# Side-chain replacements in a minibinder against an HTH tetR-type domain-containing protein

The target is an HTH tetR-type domain-containing protein from Alphaproteobacteria.

Target sequence: MDIMSRGPRKGAKSQGDTATREAEVVAAAAELFARDGYAGTSIRDIGEKVGLLGGSLYYYIRSKEALFVRIHDDALQTAEDRIRAAIEGVTDPNARLATACRTLLAIQLDPNSLTTPLMNDFRSVPGNVREQLVERRDAFEDLFRDLVREASLPAGVDREVYRILLLTTLNSAASWYRPGRLSLDEVAQQILRTYSIT

Starting binder sequence: SSDIEMVKDFKKSLVEPAKLLAEIFKVSSPSLEKSDDFEELFDELLIAVGSKNESFKRAADILDNAYSDASKLLKKLQ

Predicted structure:
Amino acid sequence: MDIMSRGPRKGAKSQGDTATREAEVVAAAAELFARDGYAGTSIRDIGEKVGLLGGSLYYYIRSKEALFVRIHDDALQTAEDRIRAAIEGVTDPNARLATACRTLLAIQLDPNSLTTPLMNDFRSVPGNVREQLVERRDAFEDLFRDLVREASLPAGVDREVYRILLLTTLNSAASWYRPGRLSLDEVAQQILRTYSIT
Amino acid sequence: SSDIEMVKDFKKSLVEPAKLLAEIFKVSSPSLEKSDDFEELFDELLIAVGSKNESFKRAADILDNAYSDASKLLKKLQ
């Protein structure tokens, strides 16, 4: 999947301008996908948001599919990088898993993130797009597979089933979490207790 | 009321992990597919899989404890 993120016209006199416009297109697309969903966003909507029309627009956007996949993959990579940074230097396996869970919960609930909805919206896209998301999603899940493998968990628990349930709970947080008397940290602690991560 | 609605919505959100658990243990029925109520879904799942499957029992305990803890919290908030 090679969108026009790094390959402006060869010999173009305005390569800095092309890269700047491409970044604006990506940011506008991320905002629209997060707000309106994949199906509710058109290439024209993206172009209008950044002031590009006709042939100029097509120079930056080869397909809505490729653009969505790029944004989704970048969001997951960024989330993985934050989690790996947060657990760096944490040596206790259960503390590493707990820290990863708290960090993922914070990522999922960041009100300023334009890309968190895209991380979670993978089932709402067409099957051919969803197939292109699998590799990056599997790589993200490998992080938690490794953390769960090293953790001390209750006897008899299937670690793959445990990981699936844990991630489903964390990834759904935007659908049920509401700011109020209970803080994010208190909610995280209850989830960790339920999953025996202490 | 924000905390109360959050806890109610969390309890509803447990329906999806329960359906995933049914998929993992290869359980299918019209009532499991149609249910949007955790207690109905969970009871049907327990009946279908049975108590002898230790892997299922441990995973089911996680969901049951989450639902029970949320129910206790809801009572305290009301």

All structures and binding outcomes here are computed predictions, and none comes from an experiment.

## Leu21Gln

The starting design is the first parent, the best design so far against which a variant is compared. Its Leu21, in helix 1, only grazes target Val161. Replacing it with glutamine is predicted to destabilize the complex, and no reliable binding pose emerges. So marginal a contact hardly explains the loss; the leucine may instead support the binder's own fold.

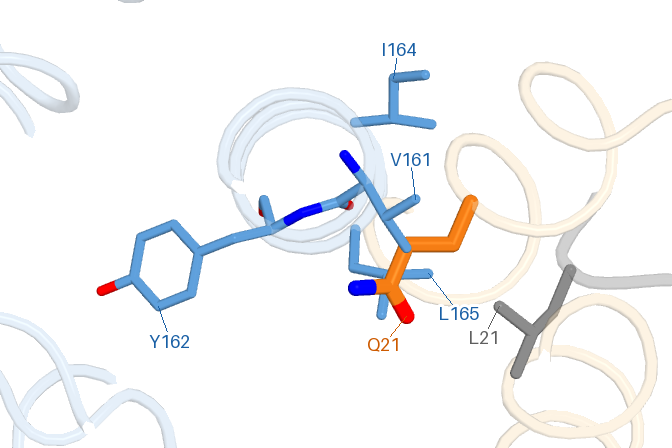
Leu21Gln overlaid on the parent's pose, with the old side chain gray, the new one orange, and target Val161, Tyr162, Ile164 and Leu165 blue. These views use one predicted model apiece and draw its polar contacts as dashes; the discussion ignores those that don't recur across predictions.

## Ile62Val

Binder Ile62, in helix 4, rests against target Tyr162 and Tyr195. The valine variant is a poorer predicted binder and cannot be placed on the target with confidence. Valine keeps the branched shape but is one carbon shorter, which suggests that reaching these aromatic rings takes the full length of isoleucine.

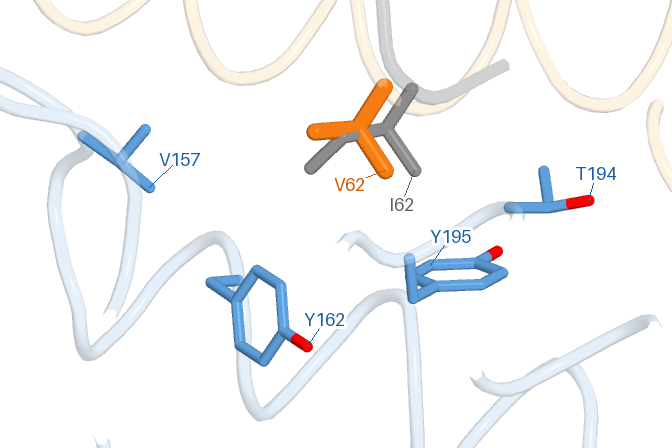
Ile62Val with target Val157, Tyr162, Thr194 and Tyr195.

## Ile62Gly

Glycine removes the same binder side chain from target Tyr162 and Tyr195 altogether. The replacement is predicted to destabilize the complex, leaving the binding mode uncertain. Lost nonpolar packing is again a likely cause, and the flexibility of glycine may also loosen helix 4.

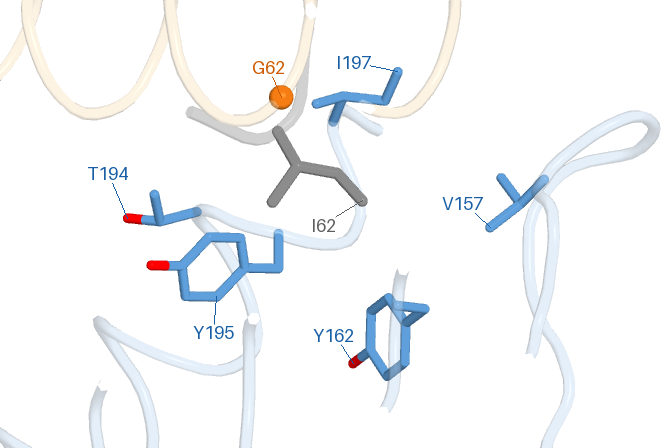
Ile62Gly with target Val157, Tyr162, Thr194, Tyr195 and Ile197.

## Glu5Asp

Binder Glu5, in helix 1, lies against target Arg178, a loop residue. Shortening it to aspartate leaves predicted binding essentially unchanged, and the parent is retained. Asp5 forms a salt bridge with that arginine, while binder Met6 loses contact with target Val187. The gain and the loss may offset each other.

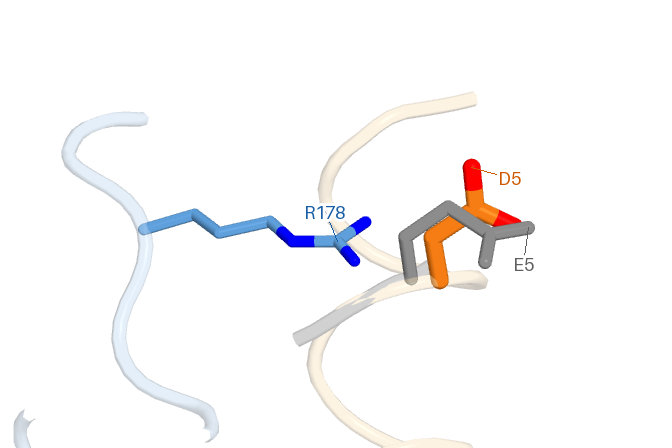
Glu5Asp beside target Arg178.

## Arg58Lys/Asp69Asn

Both replacements fall in binder helix 4. Arg58 hydrogen-bonds to the backbone of target Ala155 and contacts target Gly156 and Val157, whereas Asp69 just brushes target Thr194. The variant is a better predicted binder and becomes the parent.

Lys58 keeps only a glancing contact with target Gly156, but Asn69 settles against target Thr194 and hydrogen-bonds to its backbone. Elsewhere, binder Phe10 and Ala66 gain contacts with target Thr169 and Thr194, respectively, and binder Met6 loses target Leu182. An amide can donate a hydrogen bond to a backbone carbonyl, which a charged carboxylate cannot. That may account for the gain, although neither replacement is tested alone.

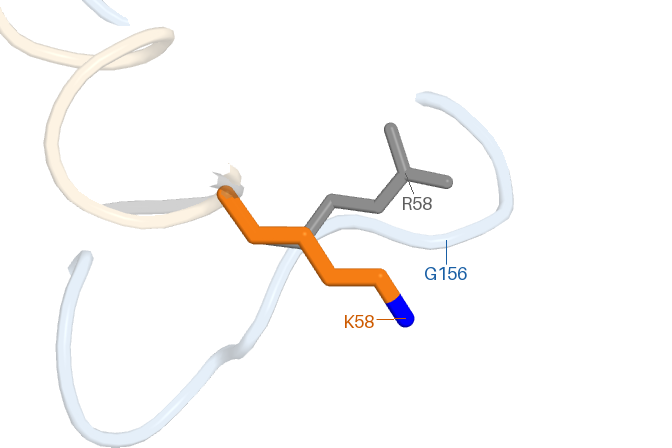
Arg58Lys near target Gly156, with the earlier binder overlaid on the variant's pose.

## Leu20Lys

In helix 1, binder Leu20 contacts Ile164 and Thr168 on a target helix. Lysine here is predicted to stabilize the complex substantially and is carried forward. Lys20 keeps the contact with target Ile164 but not Thr168, and binder Pro17 now reaches target Leu165.

These modest changes do not fully explain so large an effect. One possibility is that the position is partly exposed, so that lysine can lay its hydrocarbon stem on the target while its charged tip stays in water.

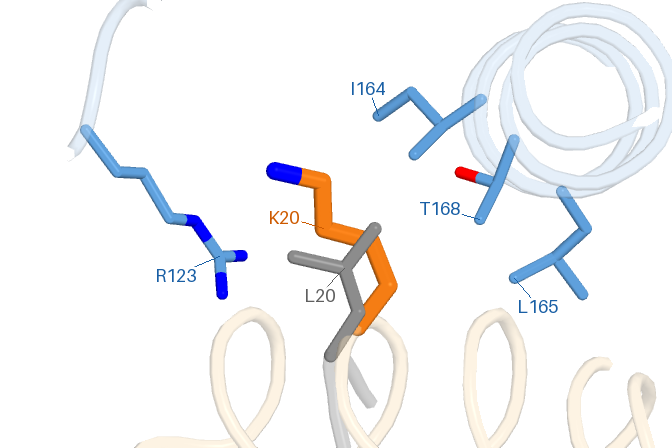
Leu20Lys with target Arg123, Ile164, Leu165 and Thr168.

## Phe10Ser/Pro17Trp

This variant alters two residues of binder helix 1: Phe10, which contacts target Thr169, Trp176 and Thr194, and Pro17, which contacts target Leu165 and Thr168. It is a much poorer predicted binder, with no dependable pose. Serine probably leaves a cavity where the ring sat, and tryptophan may be too large for the space around proline. Their contributions cannot be separated.

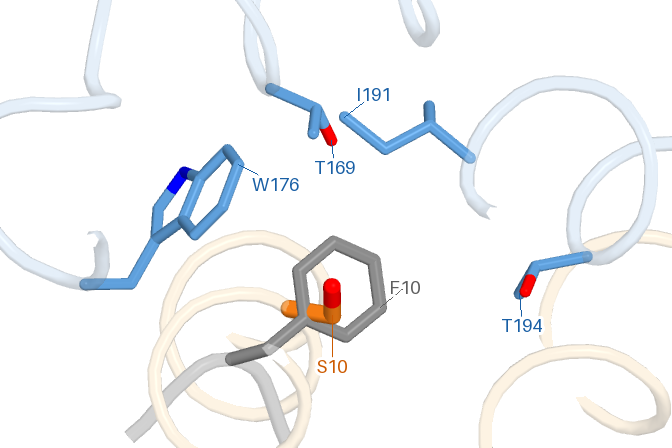
Phe10Ser overlaid on the parent's pose, with target Thr169, Trp176, Ile191 and Thr194.

## Ser13Val

Binder Ser13, in helix 1, sits against target Trp176. Valine is predicted to destabilize the complex severely. It still touches the tryptophan, so the contacts offer no clear explanation. Its branched side chain may fit poorly in a space suited to a small polar residue.

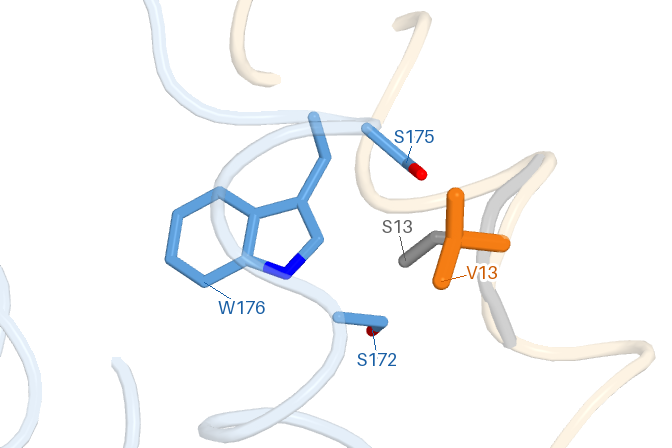
Ser13Val with target Ser172, Ser175 and Trp176.

## Ala66Ser

Serine adds a hydroxyl to binder Ala66, a helix 4 residue nestled against target Thr194 and Tyr195. The result is a far poorer predicted binder.

Ser66 touches and hydrogen-bonds to target Thr194 but no longer contacts Tyr195. Binder Asn69 loses its hydrogen bond to the target Thr194 backbone, and binder Asp3 loses its salt bridge with target Arg181. Accommodating the hydroxyl appears to shift the binder, at a cost that the new hydrogen bond does not repay.

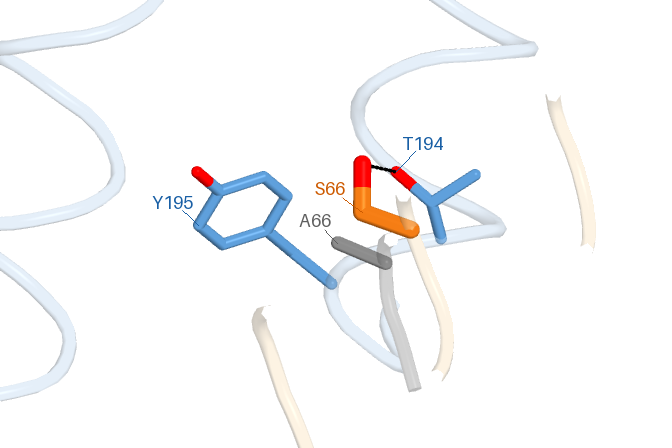
Ala66Ser with target Thr194 and Tyr195.

## Ala66Asn

Asparagine puts a larger polar group where binder Ala66 meets target Thr194 and Tyr195. This replacement is predicted to destabilize the complex strongly. Asn66 retains only Thr194, and binder Asn69 loses both its packing and its hydrogen bond with that target residue. Together with the serine variant, this points to a close approach best served by a small nonpolar side chain.

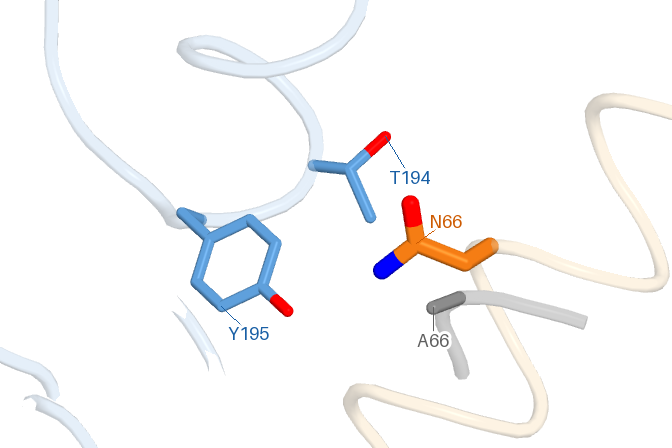
Ala66Asn with target Thr194 and Tyr195.

## Lys20Tyr/Asn65Leu

Binder Lys20 in helix 1 contacts target Ile164, and binder Asn65 in helix 4 only skims target Thr194, Ser196 and Ile197. Replacing them with tyrosine and leucine gives a much poorer predicted binder.

Each new residue has the same partners as its predecessor, but binder Pro17 loses target Leu165, the contact that arrived with Lys20. A bulky, less polar residue at position 20 may undo that fit, though Leu65 could also be responsible.

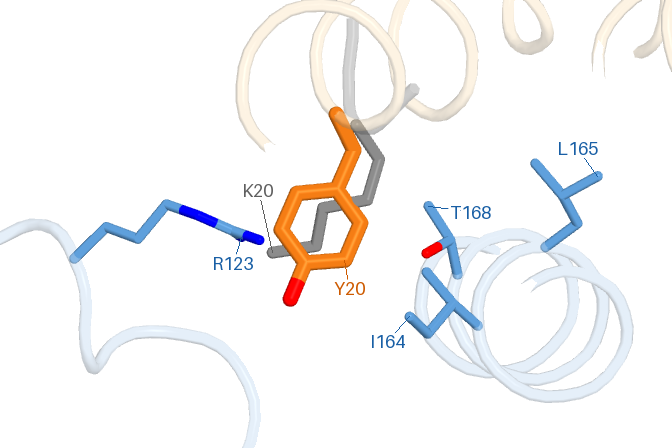
Lys20Tyr with target Arg123, Ile164, Leu165 and Thr168.

## Asn69His

Binder Asn69 lies against target Thr194 and hydrogen-bonds to its backbone. Histidine is predicted to destabilize the complex. The ring touches target Thr194 and Ile197, but the hydrogen bond is gone. A well-placed donor seems to matter more here than added contact.

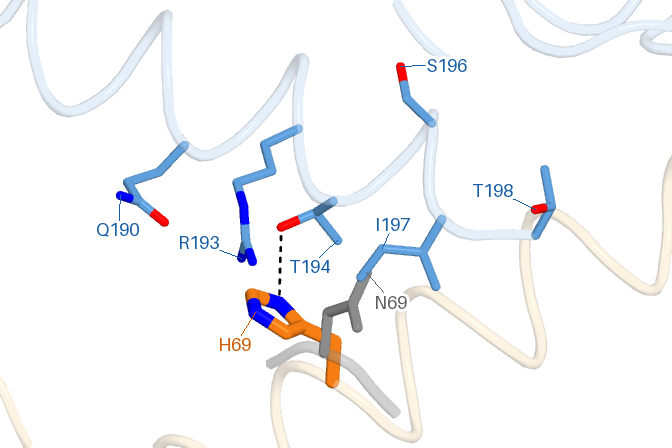
Asn69His with target Gln190, Arg193, Thr194, Ser196, Ile197 and Thr198.

## Met6Ala

From helix 1, binder Met6 extends across target Trp176, Tyr177 and Arg178. Trimming it to alanine yields a far poorer predicted binder whose position on the target is unresolved. A methyl group presumably cannot fill the space that the long, flexible methionine occupies where the target helix gives way to a loop.

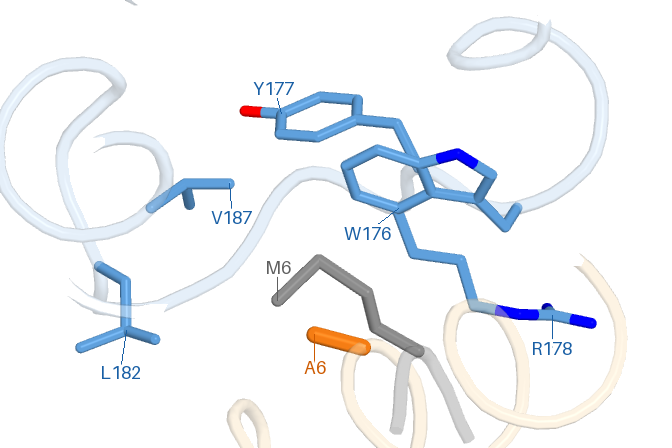
Met6Ala overlaid on the parent's pose, with target Trp176, Tyr177, Arg178, Leu182 and Val187.

## Leu63Arg

Arginine replaces binder Leu63, a helix 4 residue in contact with target Leu165. The change is predicted to destabilize the complex greatly, and no trustworthy pose remains. It probably forces a charge into nonpolar surroundings, disturbing the interface, the binder's core or both.

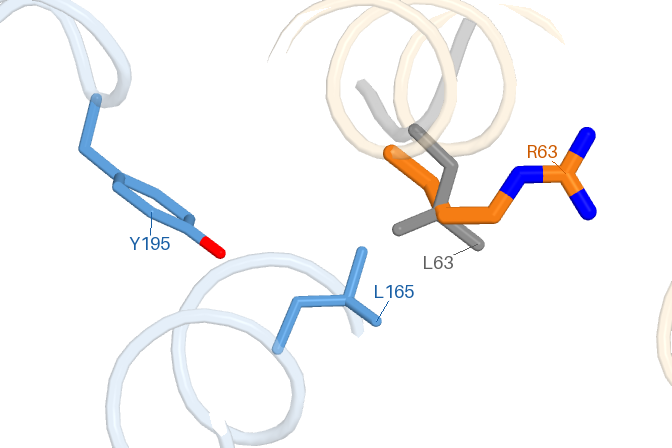
Leu63Arg with target Leu165 and Tyr195.

## Lys20Glu

Glutamate reverses the charge of binder Lys20, which leans on target Ile164. The variant is about as good a predicted binder as the parent, so lysine stays. Glu20 contacts target Thr168 instead. Since either charge serves, the advantage over leucine likely comes from a flexible, water-compatible side chain and not from a particular charge pairing.

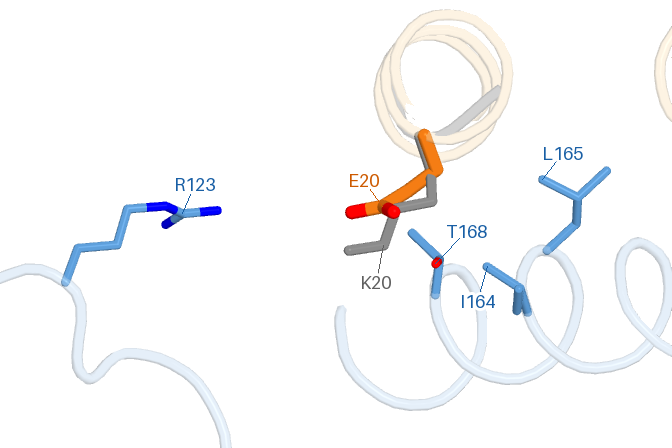
Lys20Glu with target Arg123, Ile164, Leu165 and Thr168.

## Phe10Pro/Ile62Thr

In the parent, Phe10 contacts target Thr169, Trp176 and Thr194, while Ile62 contacts target Tyr162, Leu165 and Tyr195. Proline and threonine together are predicted to destabilize the complex severely, and the variant has no well-defined placement. Proline removes the aromatic ring and may distort helix 1, while threonine brings a shorter, polar side chain to a hydrophobic patch. Either or both could cause the loss.

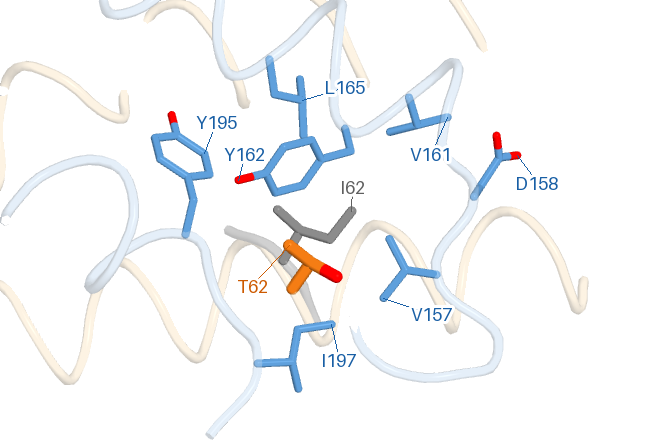
Ile62Thr overlaid on the parent's pose, with target Val157, Asp158, Val161, Tyr162, Leu165, Tyr195 and Ile197.

## Phe10Tyr

Tyrosine adds a hydroxyl to binder Phe10, whose ring lies among target Thr169, Trp176 and Thr194. This variant is a better predicted binder and takes over as parent.

Tyr10 preserves those contacts, reaches target Ile191 and hydrogen-bonds to target Thr194. In addition, binder Asp3 touches target Leu182, and binder Asn69 gains a hydrogen bond to the backbone of target Arg193. The likely benefit is that the hydroxyl finds a polar partner without sacrificing the packing of the ring.

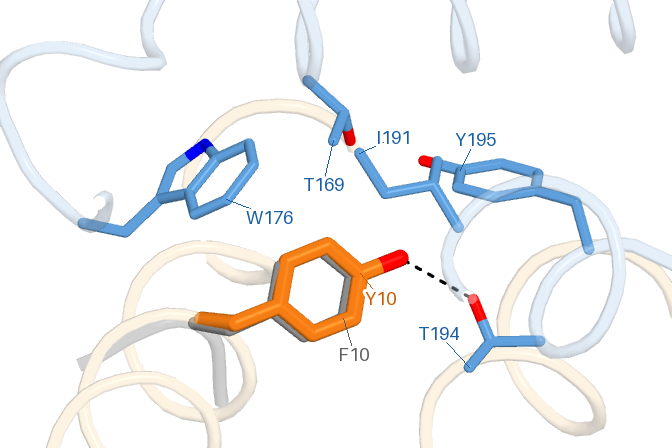
Phe10Tyr with target Thr169, Trp176, Ile191, Thr194 and Tyr195.

## Glu5Asp with Tyr10 present

Binder Glu5 still rests on target Arg178, and aspartate again replaces it. The predicted stability of the complex is about the same, and the replacement is not kept. Asp5 lies against the arginine, this time without a salt bridge. In both backgrounds, the length of this acidic side chain appears unimportant.

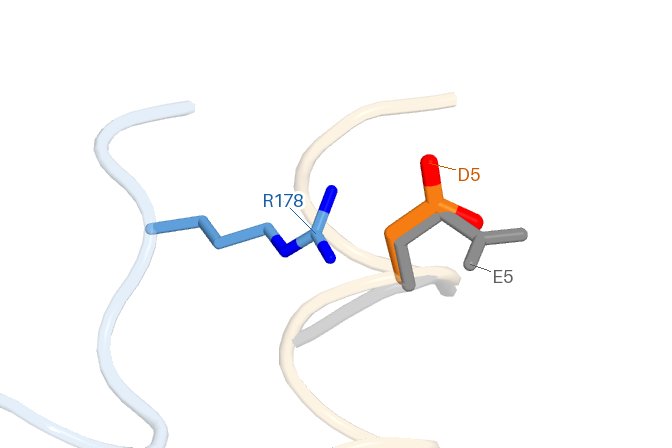
Glu5Asp beside target Arg178.

## Phe10Tyr/Leu20Lys/Arg58Lys/Asp69Asn

The best design overall combines these four replacements. It is a far better predicted binder than the starting design, and its interface is modelled with confidence.

Final binder sequence: SSDIEMVKDYKKSLVEPAKKLAEIFKVSSPSLEKSDDFEELFDELLIAVGSKNESFKKAADILDNAYSNASKLLKKLQ

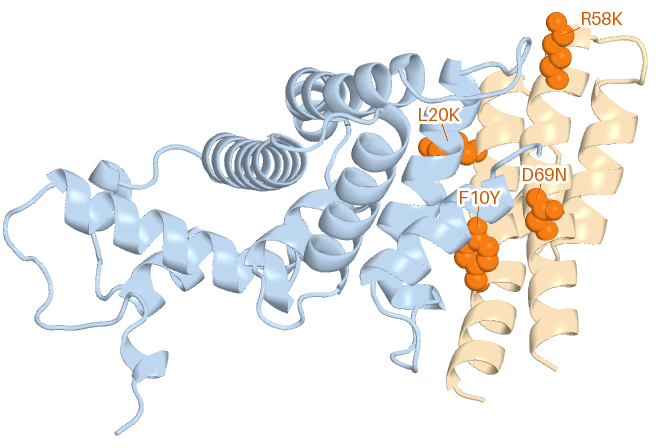
The final complex, with the target pale blue, the binder pale orange and side chains that differ from the start as orange spheres.

## What the predictions favor

The predictions favor a largely nonpolar interface carried by binder helices 1 and 4. On helix 1, this means a long hydrophobic side chain at position 6, a small one such as serine at 13, and an aromatic ring at 10, all gathered around target Trp176. Tyrosine is preferred at 10, apparently because it also hydrogen-bonds to target Thr194. Binder Pro17 and Ile24 continue the packing along the target helix from Val161 to Thr168, where binder position 20 does best with a flexible charged residue of either sign. Binder Asp3 and Asp9 form salt bridges with target Arg181 and Arg178, respectively, though neither is tested by replacement, and position 5 accepts either acid.

On helix 4, the favored residues are isoleucine at 62 against target Tyr162 and Tyr195, leucine at 63, alanine at 66, and asparagine at 69 for hydrogen bonds to the target backbone at Arg193 and Thr194.

The predictions argue against shortening binder residues 6 or 62, enlarging 13 or 66, placing histidine at 69, or exchanging the leucines at 21 and 63 for polar or charged residues. An added hydrogen bond appears to help only when the surrounding packing survives.